Which residues matter on a nanobody against an IF-2 N-terminal domain protein? A trial-by-trial walkthrough

The target is a translation initiation factor IF-2 N-terminal domain-containing protein from Actinomycetota, and the binder is a nanobody. Every structure and every change in binding described here comes from a computer model judging predicted interfaces, not from a lab measurement. Residue numbers simply count along each chain as shown, so they are not standard antibody numbering.

Target: MAKTRVSSLAKEFGMTSKELIGYLDDMKITGKTPSSSLEDVFVQMVRKKLAPVLEERAAELEEKRRAEEEAAAAVEAERAREEEA

Starting nanobody: QVQLQESGGGLVQPGGSLRLSCAASGRLSGNYFMSWFRQAPGKEREFVATANGDGGFTFYADSVQGRFTVSRDNAKNTVYLQMNSLKPEDTAVYYCAITDFSSDSDDKRYWGQGTQVTVSS

Predicted structure:
């Protein structure tokens, strides 16, 4: 059976190893460090159980990106209104 | 050491049901999962279902979700696999396994001897 490092899986999920270890502890997959390995069955379990979390994280990042774009547009709009005549 | 003994396999018709048992003997840490795997002839061993030590956290392979239920009797150190709506594709040797997460290195895995399940019309 294949094994996957915690740090590699965390990178795949776009999170820190510390964050992933917290989720693993919640699933009773305890005693892990970033260099620890997980057998494929636990990797599959983690992927399925975290899918909603990963979707929410992706949505939050997209909303943050849009908010940054809107803030930049607001700055440009304010500069346009401050035209020196 | 931990020793595992499966029982409850047999021959059943499609649509039928079986209940597998896996009795564990020896000392277990408080932090382990009891799992069922299966291996059909000519195929790799595949995951079926798992539960943590107290049975409160379970996970199933997609191919058995909704048809198989894993449960535990903590007083007897026994895990069960209730298999309903059996299909010929479920034919395999079913293995019980424990994964013990107490080690700082690789997790320890213990295997049973297996029990045959045959689903045939």

Trial 1 is F57I+R109F, one mutation in CDR2 and one in CDR3. Against the starting design, the pair is predicted to leave a better binder, so both go into the working design. F57 sits against the target's M27, M45 and K49; I57 keeps M27 and picks up K28. R109 forms a salt bridge with the target's E39, while F109 has no steady contact, and the binder's W111 also loses the target's M1. On paper that is more lost than gained, so the contacts don't explain the improvement.

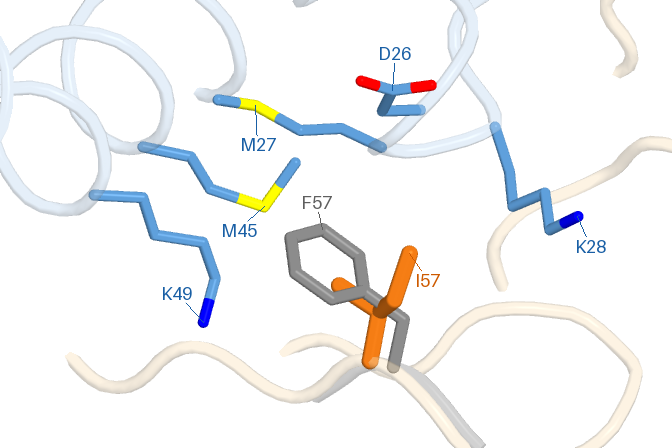
Close-up of F57I, with the old side chain in gray, the new one in orange and the target's D26, M27, K28, M45 and K49 in blue. The close-ups each come from a single predicted structure, whose polar contacts are dashed; the text counts only contacts that most of the models share.

Trial 2 is F59L+F101L, swapping an aromatic for leucine in both CDR2 and CDR3. Predicted affinity decreases relative to the working design, which stays as it was. F59 rests on the target's Q44, M45 and K48, and L59 loses Q44. F101 touches I29, K32 and F42, and L101 loses K32. The backbone of T58 also drops its H-bond to K49, though Y60 gains one to K48. A likely reason is that leucine, smaller and not aromatic, covers less of the target at both sites.

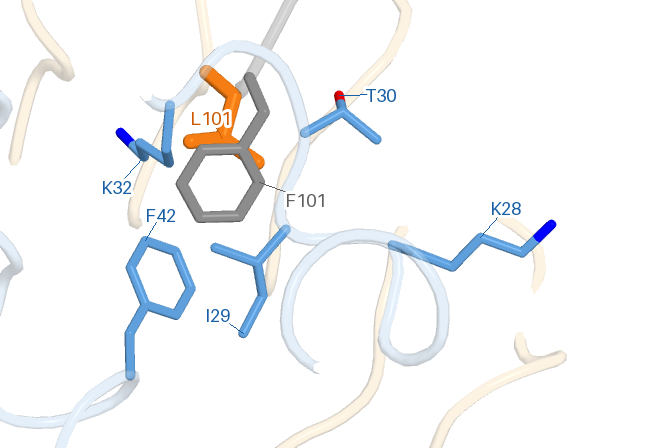
Close-up of F101L, with the target's K28, I29, T30, K32 and F42.

Trial 3 is F59N+D106N, in CDR2 and CDR3. Taken together, the two appear to be roughly binding-neutral in the model, and the working design doesn't change. N59 keeps only M45 as a packing partner but adds an H-bond to the target's K48. D106 has just a marginal contact with K3, and N106 has none. F109 now reaches V41 and F42. Perhaps the polar contact with K48 makes up for the lost aromatic surface, but with two mutations at once that stays a guess.

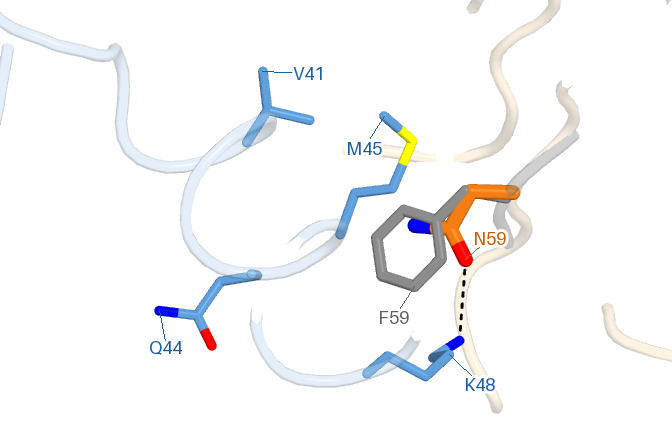
Close-up of F59N, with the target's V41, Q44, M45 and K48.

Trial 4 is I57Y+D107E, again CDR2 plus CDR3. In this variant the bond with the target is predicted to be weaker than in the working design, so neither is kept. The contact list looks richer: Y57 touches D26, M27 and K28 and H-bonds to the backbone of D26, while E107 forms a salt bridge with K32 and H-bonds to the backbone of E39. But E107 also brings its negative charge close to the target's negative E39, which is a plausible cost. The T58 backbone H-bond to K49 goes too.

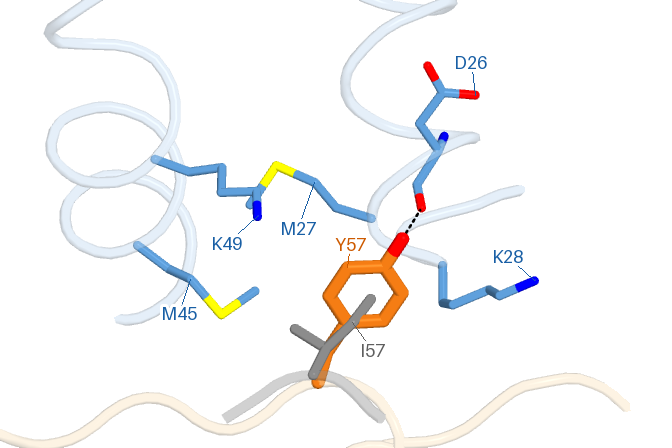
Close-up of I57Y, with the target's D26, M27, K28, M45 and K49.

Trial 5 is F59W+D106Y, in CDR2 and CDR3. The pair is expected to lower affinity for the target, and the working design stands. W59 still covers Q44 and M45 but loses K48. Y106 has the same marginal contact with K3 that D106 had, and the unchanged D107 picks up an H-bond to the backbone of E39. One reading is that the larger tryptophan doesn't fit the spot phenylalanine fills.

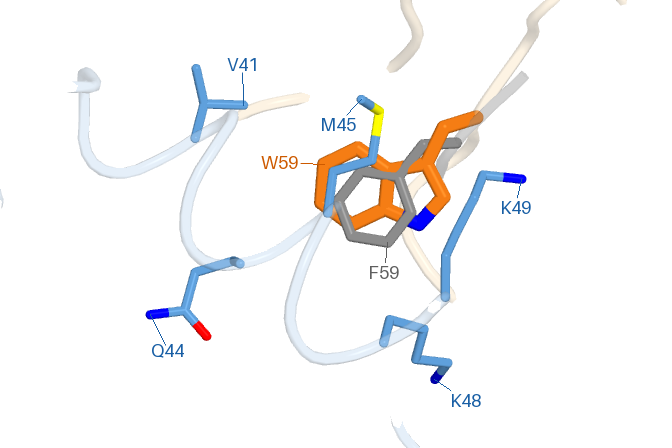
Close-up of F59W, with the target's V41, Q44, M45, K48 and K49.

Trial 6 is T99S+F101H, both in CDR3. Against the working design, the double mutation is predicted to leave a poorer binder, and it is dropped. S99 keeps T99's contact with the target's F42. H101 holds on to F42 and gains a backbone H-bond to T30, but loses I29 and K32. Histidine is smaller and more polar than phenylalanine, so it probably makes a weaker greasy contact here.

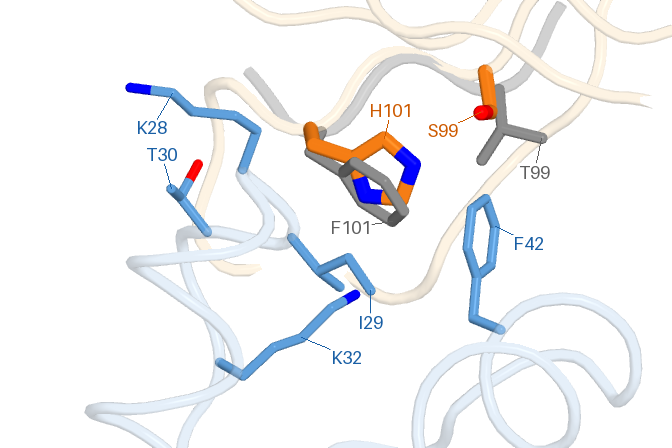
Close-up of F101H and T99S, with the target's K28, I29, T30, K32 and F42.

Trial 7 is T50M+T58E, both in CDR2. Predicted affinity is about matched to the working design, so nothing is carried forward. T50 has only slight contact with the target's M45, whereas M50 reaches V41, F42 and M45. E58 keeps the H-bond to K49, as expected when the bond comes from the backbone and not the side chain. The extra contact from methionine brings no clear predicted gain, and the contacts don't say why.

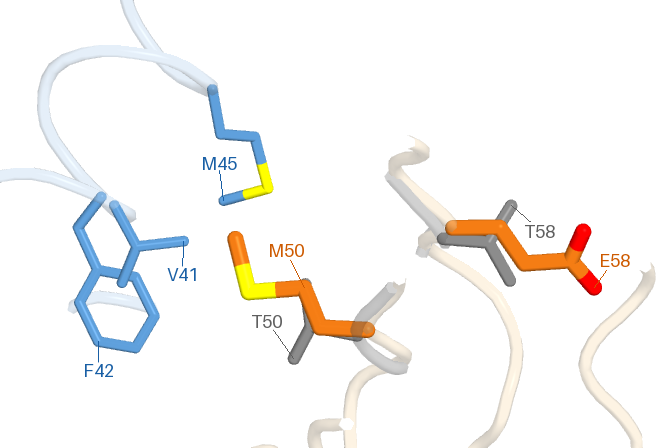
Close-up of T50M and T58E, with the target's V41, F42 and M45.

Trial 8 is L28I+N31S, both in CDR1. Taken together, they appear to favor binding in the model, and both join the working design. Residue 28 has no steady contact with the target before or after. N31 H-bonds to the target's T30; S31 instead H-bonds to the backbone of K28 and rests against T30. The small polar serine may simply sit closer to this loop, though the trial can't separate the two mutations.

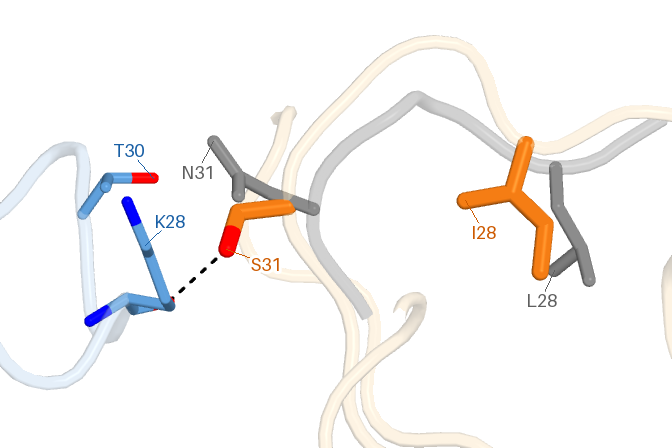
Close-up of N31S and L28I, with the target's K28 and T30.

Trial 9 is S31I+F59Y, in CDR1 and CDR2. In this variant the bond with the target is predicted to be much weaker than in the working design, which stays put. I31 still touches T30 but can't make serine's side-chain H-bond to the backbone of K28. Y59 keeps all of F59's partners: Q44, M45 and K48. The T58 backbone H-bond to K49 is lost as well. The missing polar contact at 31 may contribute, but it hardly seems enough for so large a drop.

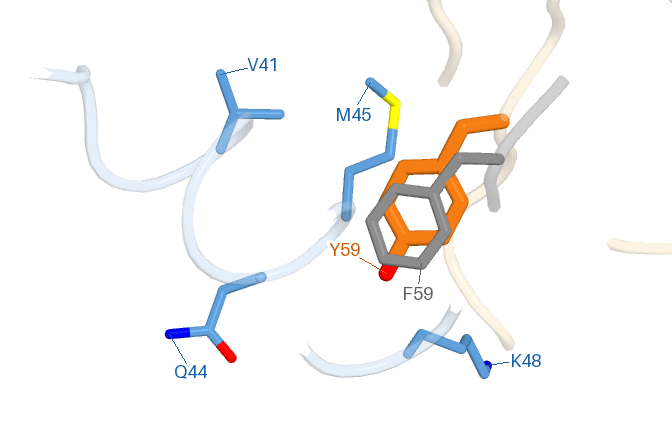
Close-up of F59Y, with the target's V41, Q44, M45 and K48.

Trial 10 is T58Y+D107G, in CDR2 and CDR3. The pair is expected to lower affinity for the target, so the working design keeps T58 and D107. Y58 retains the backbone H-bond to K49. D107 forms a salt bridge with the target's K32, and glycine, with no side chain, can't. F109 gains V41 and F42, and S105 gains a backbone H-bond to K32, while S31 loses T30. The lost charge pair is the simplest explanation.

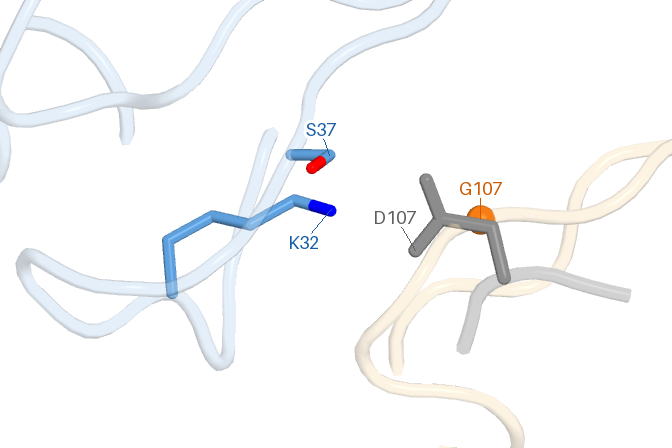
Close-up of D107G, with the target's K32 and S37.

Trial 11 is F59L+F101Y, in CDR2 and CDR3. Against the working design, this is predicted to leave a much poorer binder, and it is rejected. The model can't settle on how this complex sits, so there are no new contacts to compare. What is at stake is F59's hold on Q44, M45 and K48 and F101's on I29, K32 and F42. Which change does the damage can't be told.

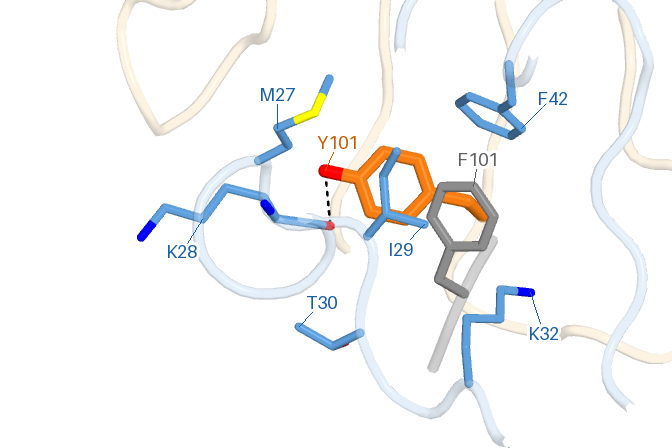
Close-up of F101Y, with the target's M27, K28, I29, T30, K32 and F42.

Trial 12 is F33Q+F59M, in CDR1 and CDR2. Predicted affinity falls far below that of the working design, which is unchanged. F33 lies against the target's K28, I29, F42 and M45, so it is a central aromatic contact. Again the model gives no dependable placement. Glutamine is polar and not aromatic, a poor stand-in beside F42 and M45, which may be part of the problem.

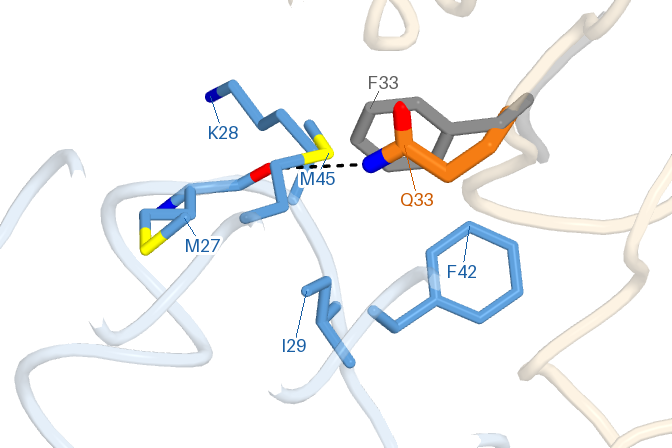
Close-up of F33Q, with the target's M27, K28, I29, F42 and M45.

Trial 13 is S31G+F33L, both in CDR1. Together they appear to disfavor binding strongly in the model, and neither is kept. Glycine has no side chain to replace serine's H-bond to the backbone of K28, and leucine offers no aromatic ring at 33. The predicted placement is unreliable here too, so that is inference from the old contacts only.

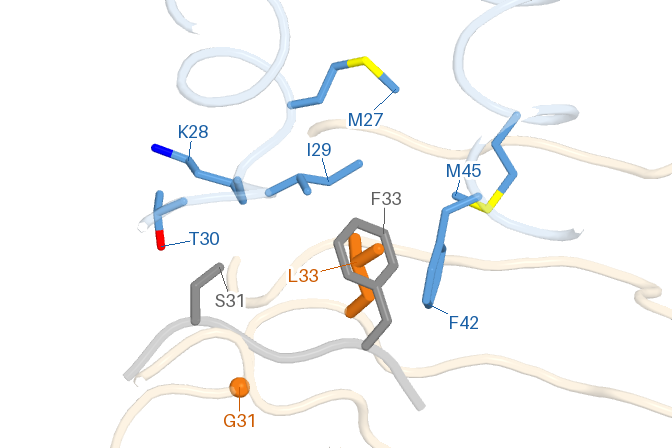
Close-up of F33L and S31G, with the target's M27, K28, I29, T30, F42 and M45.

Trial 14 is S31Y+F33V, at the same two CDR1 positions. In this variant the bond with the target is predicted to be far weaker than in the working design, which carries on as before. Once more the model finds no pose to trust. Valine is much smaller than phenylalanine and would probably leave space beside F42 and M45; the bulky tyrosine at 31 could also be at fault.

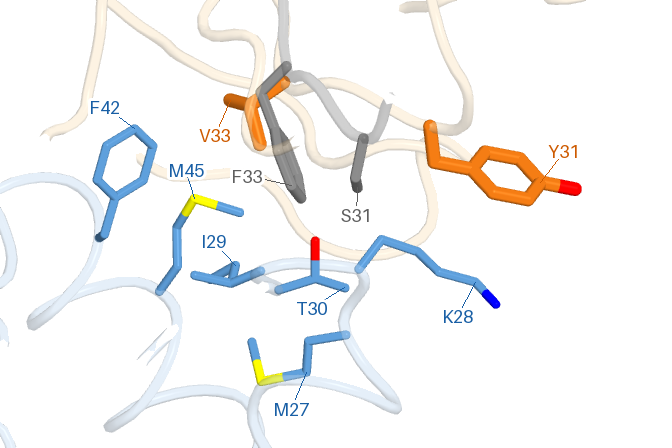
Close-up of F33V and S31Y, with the target's M27, K28, I29, T30, F42 and M45.

Trial 15 is F59L+T99W, in CDR2 and CDR3. The pair is expected to lower affinity for the target by a lot, and it goes no further. L59 touches M45, K48 and K49 but not Q44. W99 spreads over I29, L38, F42 and M45, far more than T99's single contact with F42. Yet S31 loses T30, and the T58 backbone H-bond to K49 disappears. Perhaps the large tryptophan gains its contacts by disturbing its neighbors.

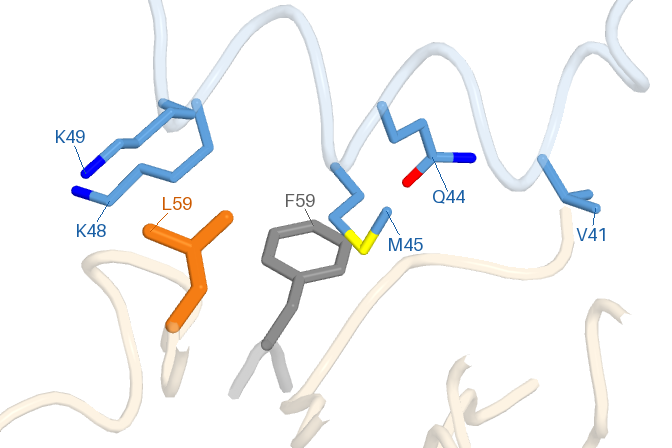
Close-up of F59L, with the target's V41, Q44, M45, K48 and K49.

Trial 16 is F33Y+T99R, in CDR1 and CDR3. Against the working design, it is predicted to leave a better binder, and both mutations are carried forward. Y33 keeps K28, F42 and M45, gives up I29, and adds an H-bond to the backbone of M27. R99 keeps F42 and forms a salt bridge with the target's E39, despite sitting near the like-charged K32. F101 also gains T30 and L38, and F109 gains M1. The new polar and charged contacts are the likely reason, with no way to split the credit.

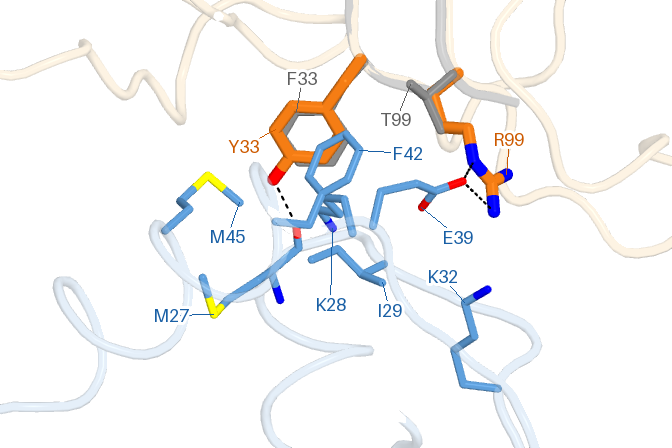
Close-up of F33Y and T99R, with the target's M27, K28, I29, K32, E39, F42 and M45.

Trial 17 is R99I+K108G, both in CDR3. Predicted affinity decreases relative to the working design, so R99 and K108 stay. I99 still touches F42 but has no charge to pair with E39. Position 108 has only a faint contact with E39 either way. F101 loses L38 and F109 loses M1, while I57 regains K28. Losing the salt bridge is the most natural explanation.

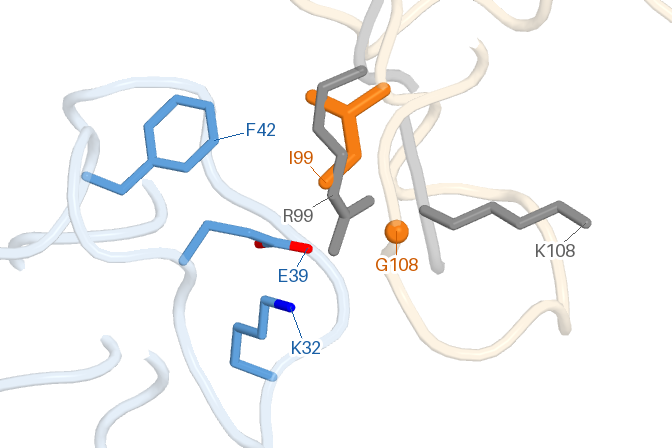
Close-up of R99I and K108G, with the target's K32, E39 and F42.

The overall best is therefore the design from trial 16. It differs from the start by L28I, N31S, F33Y, F57I, T99R and R109F, and is predicted to bind far better than the start.

Final nanobody: QVQLQESGGGLVQPGGSLRLSCAASGRISGSYYMSWFRQAPGKEREFVATANGDGGITFYADSVQGRFTVSRDNAKNTVYLQMNSLKPEDTAVYYCAIRDFSSDSDDKFYWGQGTQVTVSS

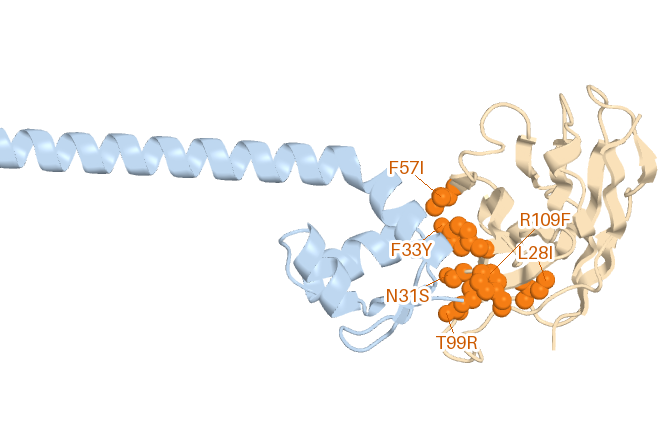
The whole final complex, with the target in pale blue, the binder in pale orange and the side chains that differ from the start as orange spheres.

So what does this target want from a binder? The predictions favor an aromatic at 33 against K28, F42 and M45. Tyrosine came in with an improvement, while Q, L and V all came with large losses, always alongside another mutation. At 101 they favor phenylalanine, which covers I29, K32 and F42; L, H and Y all sat in losing pairs. Phenylalanine is also the safest choice at 59, over Q44, M45 and K48: L, M, W and Y came with losses, but N was about neutral, so an aromatic there isn't strictly required.

Charge matters at the edges. An arginine at 99 suits E39, and an aspartate at 107 suits K32; glutamate at 107 also reaches K32 but crowds E39, and its trial lost. At 31 a small polar serine looks best, with I, G and Y all in much poorer variants. Isoleucine at 57 is favored over F and Y, though the contacts don't show why. Position 58 works through its backbone, so its side chain seems to matter less. Avoid trimming the aromatics at 33 and 101, and don't count contacts alone: M50, W99 and E107 all added some without a predicted gain. Since every trial changed two residues, treat each of these as a lead to test one at a time.